Designing a helical minibinder for a Streptomyces DUF6415 protein

How do we get a small protein to hold on to a surface that is partly oily and partly acidic? Our target, a DUF6415 family natural product biosynthesis protein from Streptomyces, offers a mostly helical site where leucines and alanines sit among threonines, aspartates and glutamates. A binder has to cover the nonpolar groups without stripping water from charges that it cannot pair.

Here is the target: MTTQAGQREPRESTGVEPIDTDTIRETVRLGLLLSAGPLDRDAMTALHEALRGHVALLLPIARGDADRLWRGGTAWYQRAARLDGIARQAEQPLPVDPFAALVQVQLLARDCEWLLGQSVARADS

And here is our starting binder, with 63 residues and two helices: VSLEELKSALKFFERSYKRYKEAIEENPGLSEPYRDRASLLKAIVKALRRMIERLEREERERD

Folding the sequences together gives this model.
Amino acid sequence: MTTQAGQREPRESTGVEPIDTDTIRETVRLGLLLSAGPLDRDAMTALHEALRGHVALLLPIARGDADRLWRGGTAWYQRAARLDGIARQAEQPLPVDPFAALVQVQLLARDCEWLLGQSVARADS
Amino acid sequence: VSLEELKSALKFFERSYKRYKEAIEENPGLSEPYRDRASLLKAIVKALRRMIERLEREERERD
């Protein structure tokens, strides 16, 4: 019976492209907050993985936007280089050294923040 | 980092986790990305609870 009248449309179909900007923004805020204070390794690991997931969600959107720029133009090269750098950063494992781990989380949070800002700015134009 | 900032973050992530968990329960056929997001949110909530407990203990030991 749940396959007919009782089944609502899956949120997946309506959420194919919705960016949960509030969750992403709060994840970024937490990453920057924790880099300033005492952390345990499990907290840094969870946050690192969450930020990597957010970057993975946002990066293809930003690459699609970049494809609309003239190839060979200054803006295109700058955007492409930044996106490549973000991809490399997101692929880095969480360092064992606690200070290096904090730096990695902070850098990834900044990357995610920038990607999110690009997504929001585009929606406004 | 203040204890109040962590508690505010905890409330936010608990609400977000509940939303994803309820969506998955409502439609068990939801894709792997939704399950992955819920799992990560749960890990963040667990980490925040641990951090808050640690800081509350440290404040009592200093005060």

All the structures and binding outcomes we discuss are predicted by a model, and none is measured. Each step mutates the working design, meaning the best binder so far. Mutations are always in the binder, and the residues they touch belong to the target.

Step 1. We begin with isoleucine in place of Glu5 and histidine in place of Leu55. Glu5, on the first helix, rests against target Leu33, while Leu55, on the second, only grazes Pro38. For this pair, the model expects binding to fall sharply. It cannot place the variant with confidence, so we have no new contacts to read and cannot divide the blame.

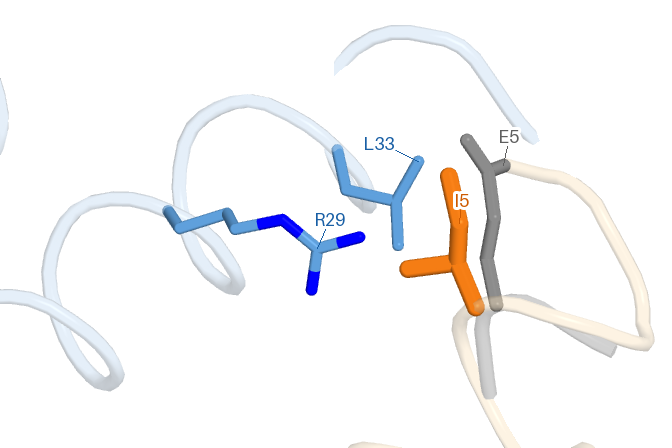
Isoleucine in place of Glu5, overlaid on the earlier pose near target Arg29 and Leu33, with the old side chain gray, the new one orange and target residues blue. Throughout, dashed lines are the polar contacts of just the one model drawn; the text goes by what most predictions agree on, which may be fewer bonds.

Step 2. Consider tyrosine in place of Phe13, with isoleucine in place of Asn27. Phe13, on the first helix, lies against target Glu26, Thr27 and Leu30, and Asn27 sits in a loop without a lasting contact. Relative to the working design, predicted affinity is lowered. No reliable pose emerges, and either mutation could be responsible.

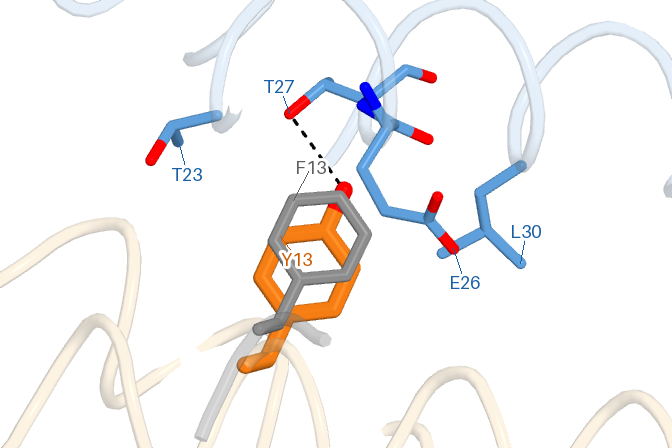
Tyrosine in place of Phe13, beside target Thr23, Glu26, Thr27 and Leu30.

Step 3. Now take tryptophan in place of Glu5 and isoleucine in place of Leu40. Glu5 touches target Leu33, and Leu40, on the second helix, meets Glu49 and Ala50. What happens to predicted binding is that it goes down. The modelled complex is too uncertain to tell us whether the large ring or the shifted branch point matters more.

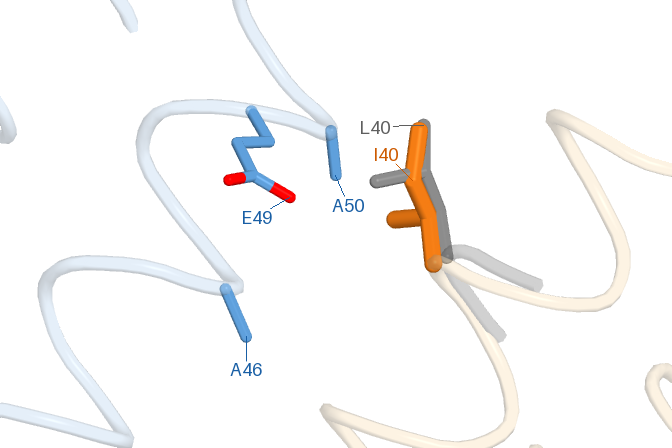
Isoleucine in place of Leu40, beside target Ala46, Glu49 and Ala50.

Step 4. Here we have tyrosine in place of Gly29, a loop residue with no regular partner, and valine in place of Met51, which reaches from the second helix to target Leu34 and Ala43. For these mutations, the model expects binding to fall. Valine may fit that patch poorly, but with two changes and no trustworthy pose, that is a guess.

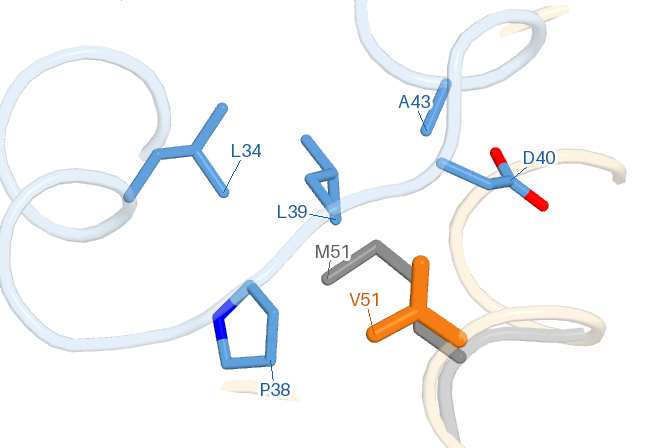
Valine in place of Met51, near target Leu34, Pro38, Leu39, Asp40 and Ala43.

Step 5. Consider tyrosine in place of Phe13 by itself, adding one hydroxyl to the ring that covers target Glu26, Thr27 and Leu30. Predicted affinity is lowered, and the binder's placement is again uncertain. So tyrosine is unfavorable even without the loop mutation of step 2. Perhaps its hydroxyl lacks room or a hydrogen-bonding partner.

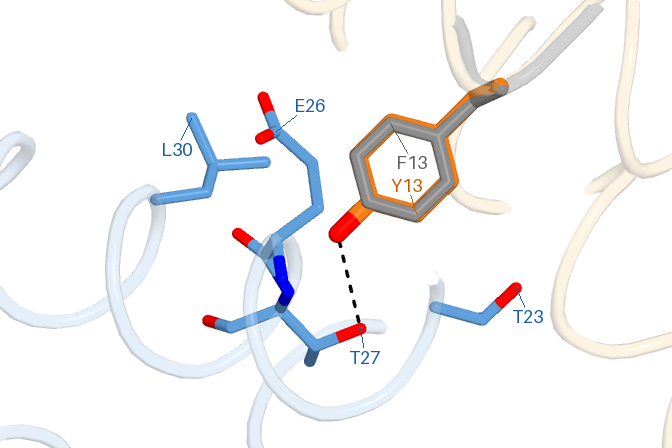
Tyrosine in place of Phe13, with target Thr23, Glu26, Thr27 and Leu30.

Step 6. Still on the starting sequence, we put proline in place of Val1, which touches target Leu33 from the very tip of the binder. What happens to predicted binding is that it goes up a great deal, and Pro1 joins the working design. Proline contacts both Leu33 and Leu34, and farther along, binder Tyr20 now nestles against target Asp20. The likely benefit is a rigid, nonpolar ring covering two leucines where valine covers one.

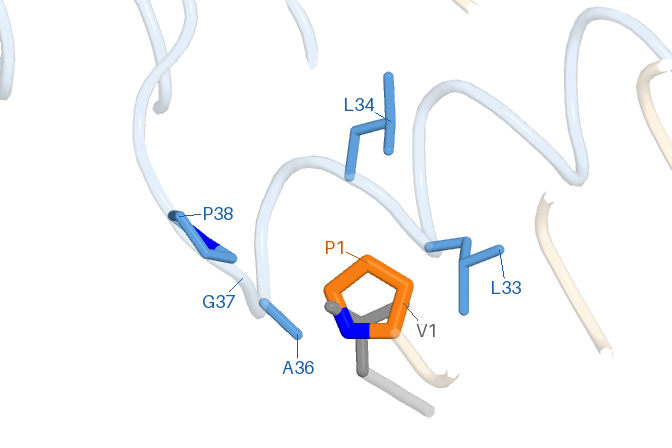
Proline in place of Val1, near target Leu33, Leu34, Ala36, Gly37 and Pro38.

Step 7. Next comes asparagine in place of Phe12, whose ring on the first helix spans target Asp22, Thr23 and Glu26. For this mutation, the model expects binding to fall. Asparagine keeps only Glu26, to which it hydrogen-bonds. Other binder residues gain contacts with Thr23, but binder Arg50 loses target Asp42, and binder Ser31 loses a hydrogen bond to target Glu17. A small polar group apparently cannot replace the ring's broad coverage.

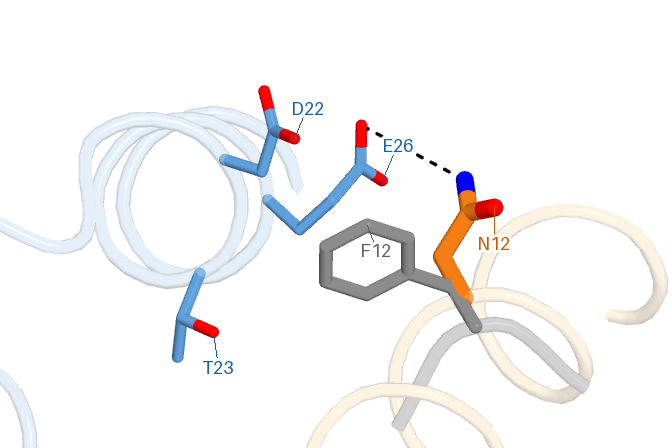
Asparagine in place of Phe12, beside target Asp22, Thr23 and Glu26.

Step 8. Consider lysine in place of Glu5, reversing the charge next to target Leu33. Relative to the working design, computed affinity is greatly lowered. Lysine still touches Leu33, although binder Ser31 and Met51 lose target Glu17 and Asp40, respectively. The local contact does not explain the result. Glutamate may suit the start of a helix better, or be a better neighbor for target Arg29, and either idea is compatible with steps 1 and 3.

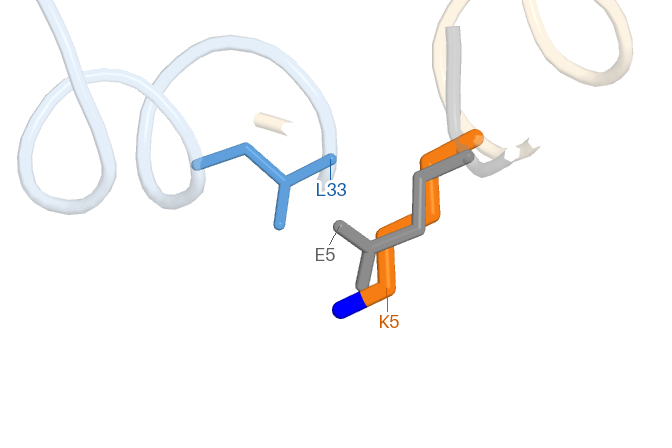
Lysine in place of Glu5, beside target Leu33.

Step 9. Now take asparagine in place of binder Leu30, a loop residue with no stable contact, and isoleucine in place of Met51, which at this point touches target Leu34 and Asp40. What happens to modelled binding is that it goes down. Isoleucine keeps both partners, and asparagine finds none. Binder Arg19 gains a hydrogen bond to target Thr23, while binder Ser31 and Tyr34 let go of target Glu17. An altered loop could be the cause, but so could the branched side chain at 51.

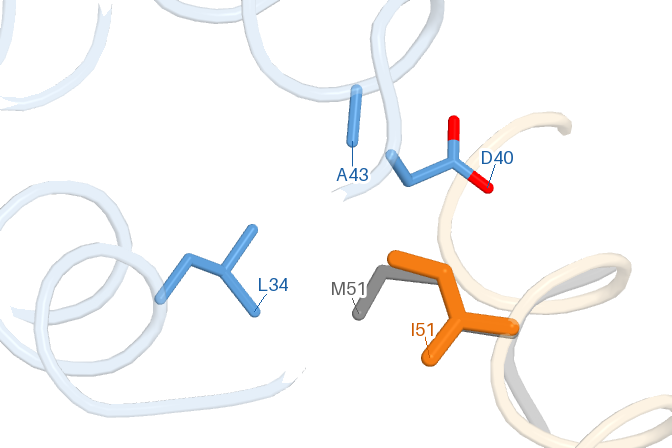
Isoleucine in place of Met51, beside target Leu34, Asp40 and Ala43.

Step 10. Here we put leucine in place of both Phe13 and Arg50. Phe13 covers target Glu26, Thr27 and Leu30, and Arg50, on the second helix, forms salt bridges with Asp40 and Asp42. For this pair, the model expects binding to fall steeply, and it offers no dependable pose. Losing either the aromatic surface or the charge pairing could be costly.

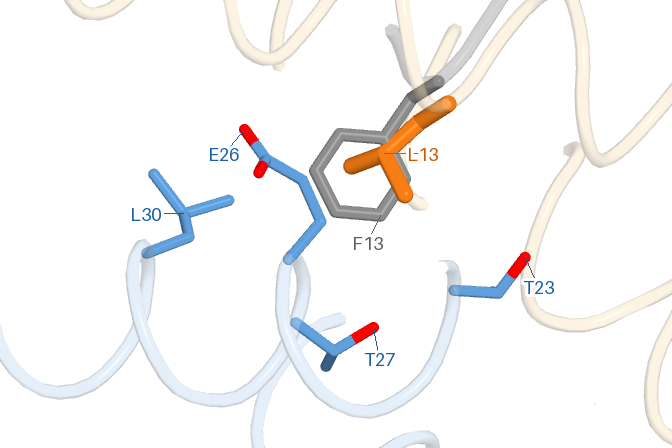
Leucine in place of Phe13, near target Thr23, Glu26, Thr27 and Leu30.

Step 11. Consider histidine in place of Arg54, which makes a salt bridge from the second helix to target Asp40. Predicted affinity is much lower. Histidine holds no consistent contact, binder Met51 comes away from target Leu34 and Asp40, and Ser31 loses its bond to target Glu17. Being shorter and mostly neutral, histidine probably cannot secure this end of the helix.

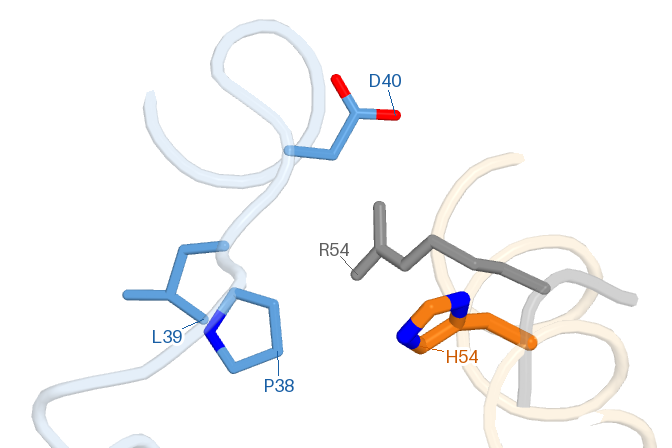
Histidine in place of Arg54, near target Pro38, Leu39 and Asp40.

Step 12. Next is lysine in place of Phe12, the ring over target Asp22, Thr23 and Glu26. What happens to predicted binding is that it goes down a long way. Lysine forms a salt bridge with Glu26 but leaves the other two, and losses elsewhere include the bridge from binder Arg54 to target Asp40. As with asparagine, coverage seems to be worth more here than one polar link.

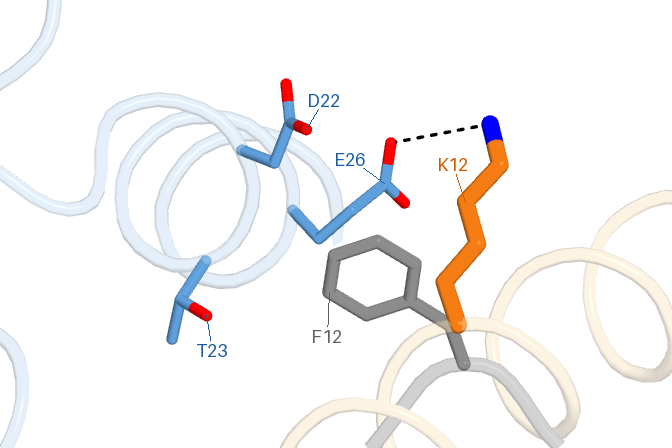
Lysine in place of Phe12, beside target Asp22, Thr23 and Glu26.

Step 13. Now we put arginine in place of Met51, which lies against target Leu34 and Asp40. For this mutation, the model expects binding to fall sharply, with no convincing pose to inspect. Despite the nearby aspartate, a bulky charged group may be a poor match for Leu34, especially with binder Arg50 and Arg54 already close by.

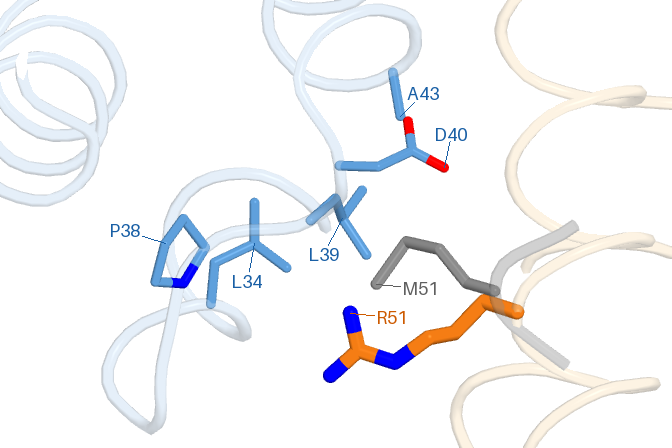
Arginine in place of Met51, near target Leu34, Pro38, Leu39, Asp40 and Ala43.

Step 14. Consider phenylalanine in place of Leu40, which meets target Glu49 and Ala50. Relative to the working design, predicted affinity is raised, and we carry Phe40 forward. The ring keeps both contacts and extends to target Gly53, although Ser31 loses its bond to target Glu17. Glycine has no side chain, so it leaves an open spot on the helix, and covering that spot may be what helps.

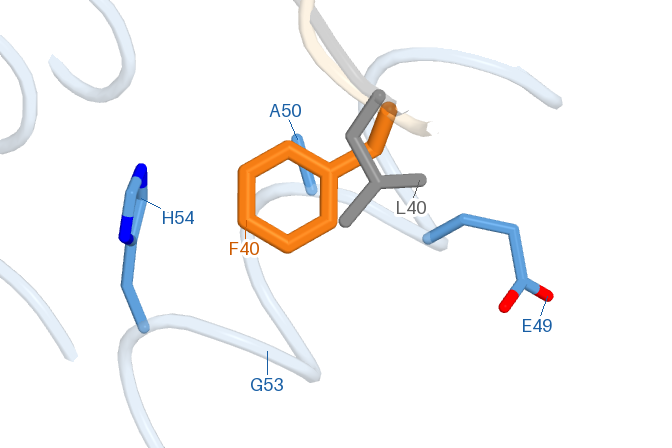
Phenylalanine in place of Leu40, beside target Glu49, Ala50, Gly53 and His54.

Step 15. Here we have arginine in place of Lys7, a first-helix residue with no persistent contact, and glutamate in place of Phe40, which covers target Glu49, Ala50 and Gly53. What happens to predicted binding is that it goes up, so both enter the working design. Arg7 has no steady partner either. Glu40 keeps Glu49 and Ala50, and binder Arg37 takes over Gly53. These contacts do not readily explain a gain that puts two glutamates together, and neither mutation can claim it alone.

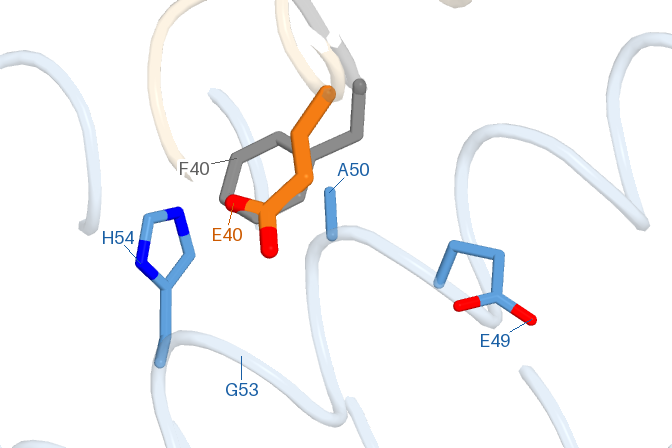
Glutamate in place of Phe40, beside target Glu49, Ala50, Gly53 and His54.

Step 16. Now take leucine in place of Glu32, early in the second helix and without a regular target contact. For this mutation, the model expects binding to fall heavily. It cannot settle on a pose, so contacts give no explanation. Possibly glutamate supports the binder's own fold there.

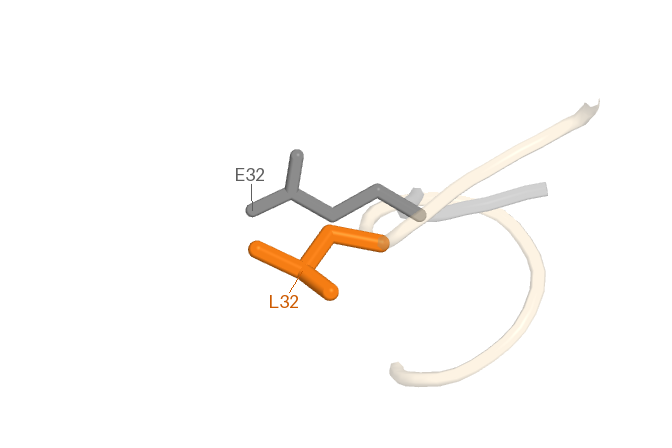
Leucine in place of Glu32, overlaid on the earlier pose, with no target residue close enough to draw.

Step 17. Consider leucine in place of Arg54, the salt-bridge partner of target Asp40. Relative to the working design, predicted affinity is greatly lowered. Leucine makes no lasting contact, and binder Pro1 loses target Leu34. Together with the histidine result, this suggests that the position needs length and positive charge.

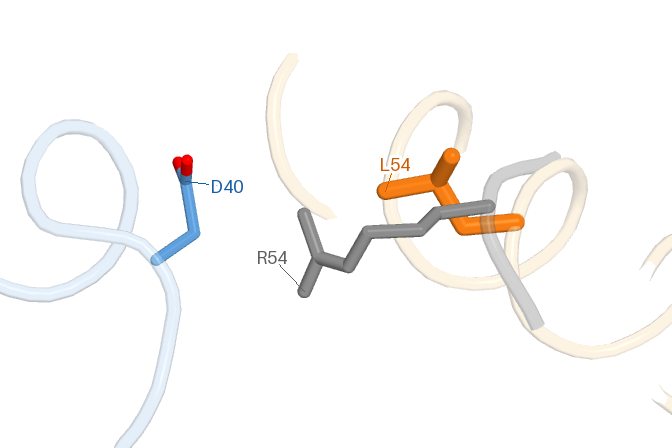
Leucine in place of Arg54, near target Asp40.

The best design overall is the one from step 15, with proline in place of Val1, arginine in place of Lys7 and glutamate in place of Leu40. It is predicted to bind far better than the start, and its interface is modelled with confidence.

Here is its sequence: PSLEELRSALKFFERSYKRYKEAIEENPGLSEPYRDRASELKAIVKALRRMIERLEREERERD

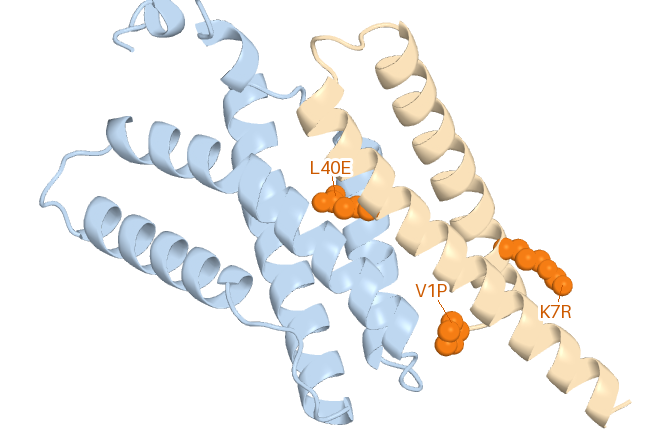
The whole final complex, with the target pale blue, the binder pale orange and the side chains that differ from the start as orange spheres.

So what does this target want? The predictions favor nonpolar cover for its leucines, supplied by binder Pro1 on Leu33 and Leu34, Met51 on Leu34, and Phe13 and Leu48 on Leu30. They favor a broad ring at binder position 12, glutamate at 5, and arginine at 54 to pair with target Asp40. Binder Arg19 and Tyr20 also engage target Asp20, Ser16 meets Thr23, and Arg50 pairs with Asp42, though no step tests these individually. Binder position 40 appears more accommodating, taking phenylalanine or, alongside Arg7, glutamate, with target Gly53 covered either way.

The predictions argue against asparagine or lysine at binder position 12, an added hydroxyl at 13, positive charge at 5 or 51, a shorter, neutral side chain at 54, and leucine at 32, even though that position makes no steady contact. On this acidic surface, they favor keeping the existing salt bridges and the nonpolar contacts together, without trading away coverage for a new charge pair.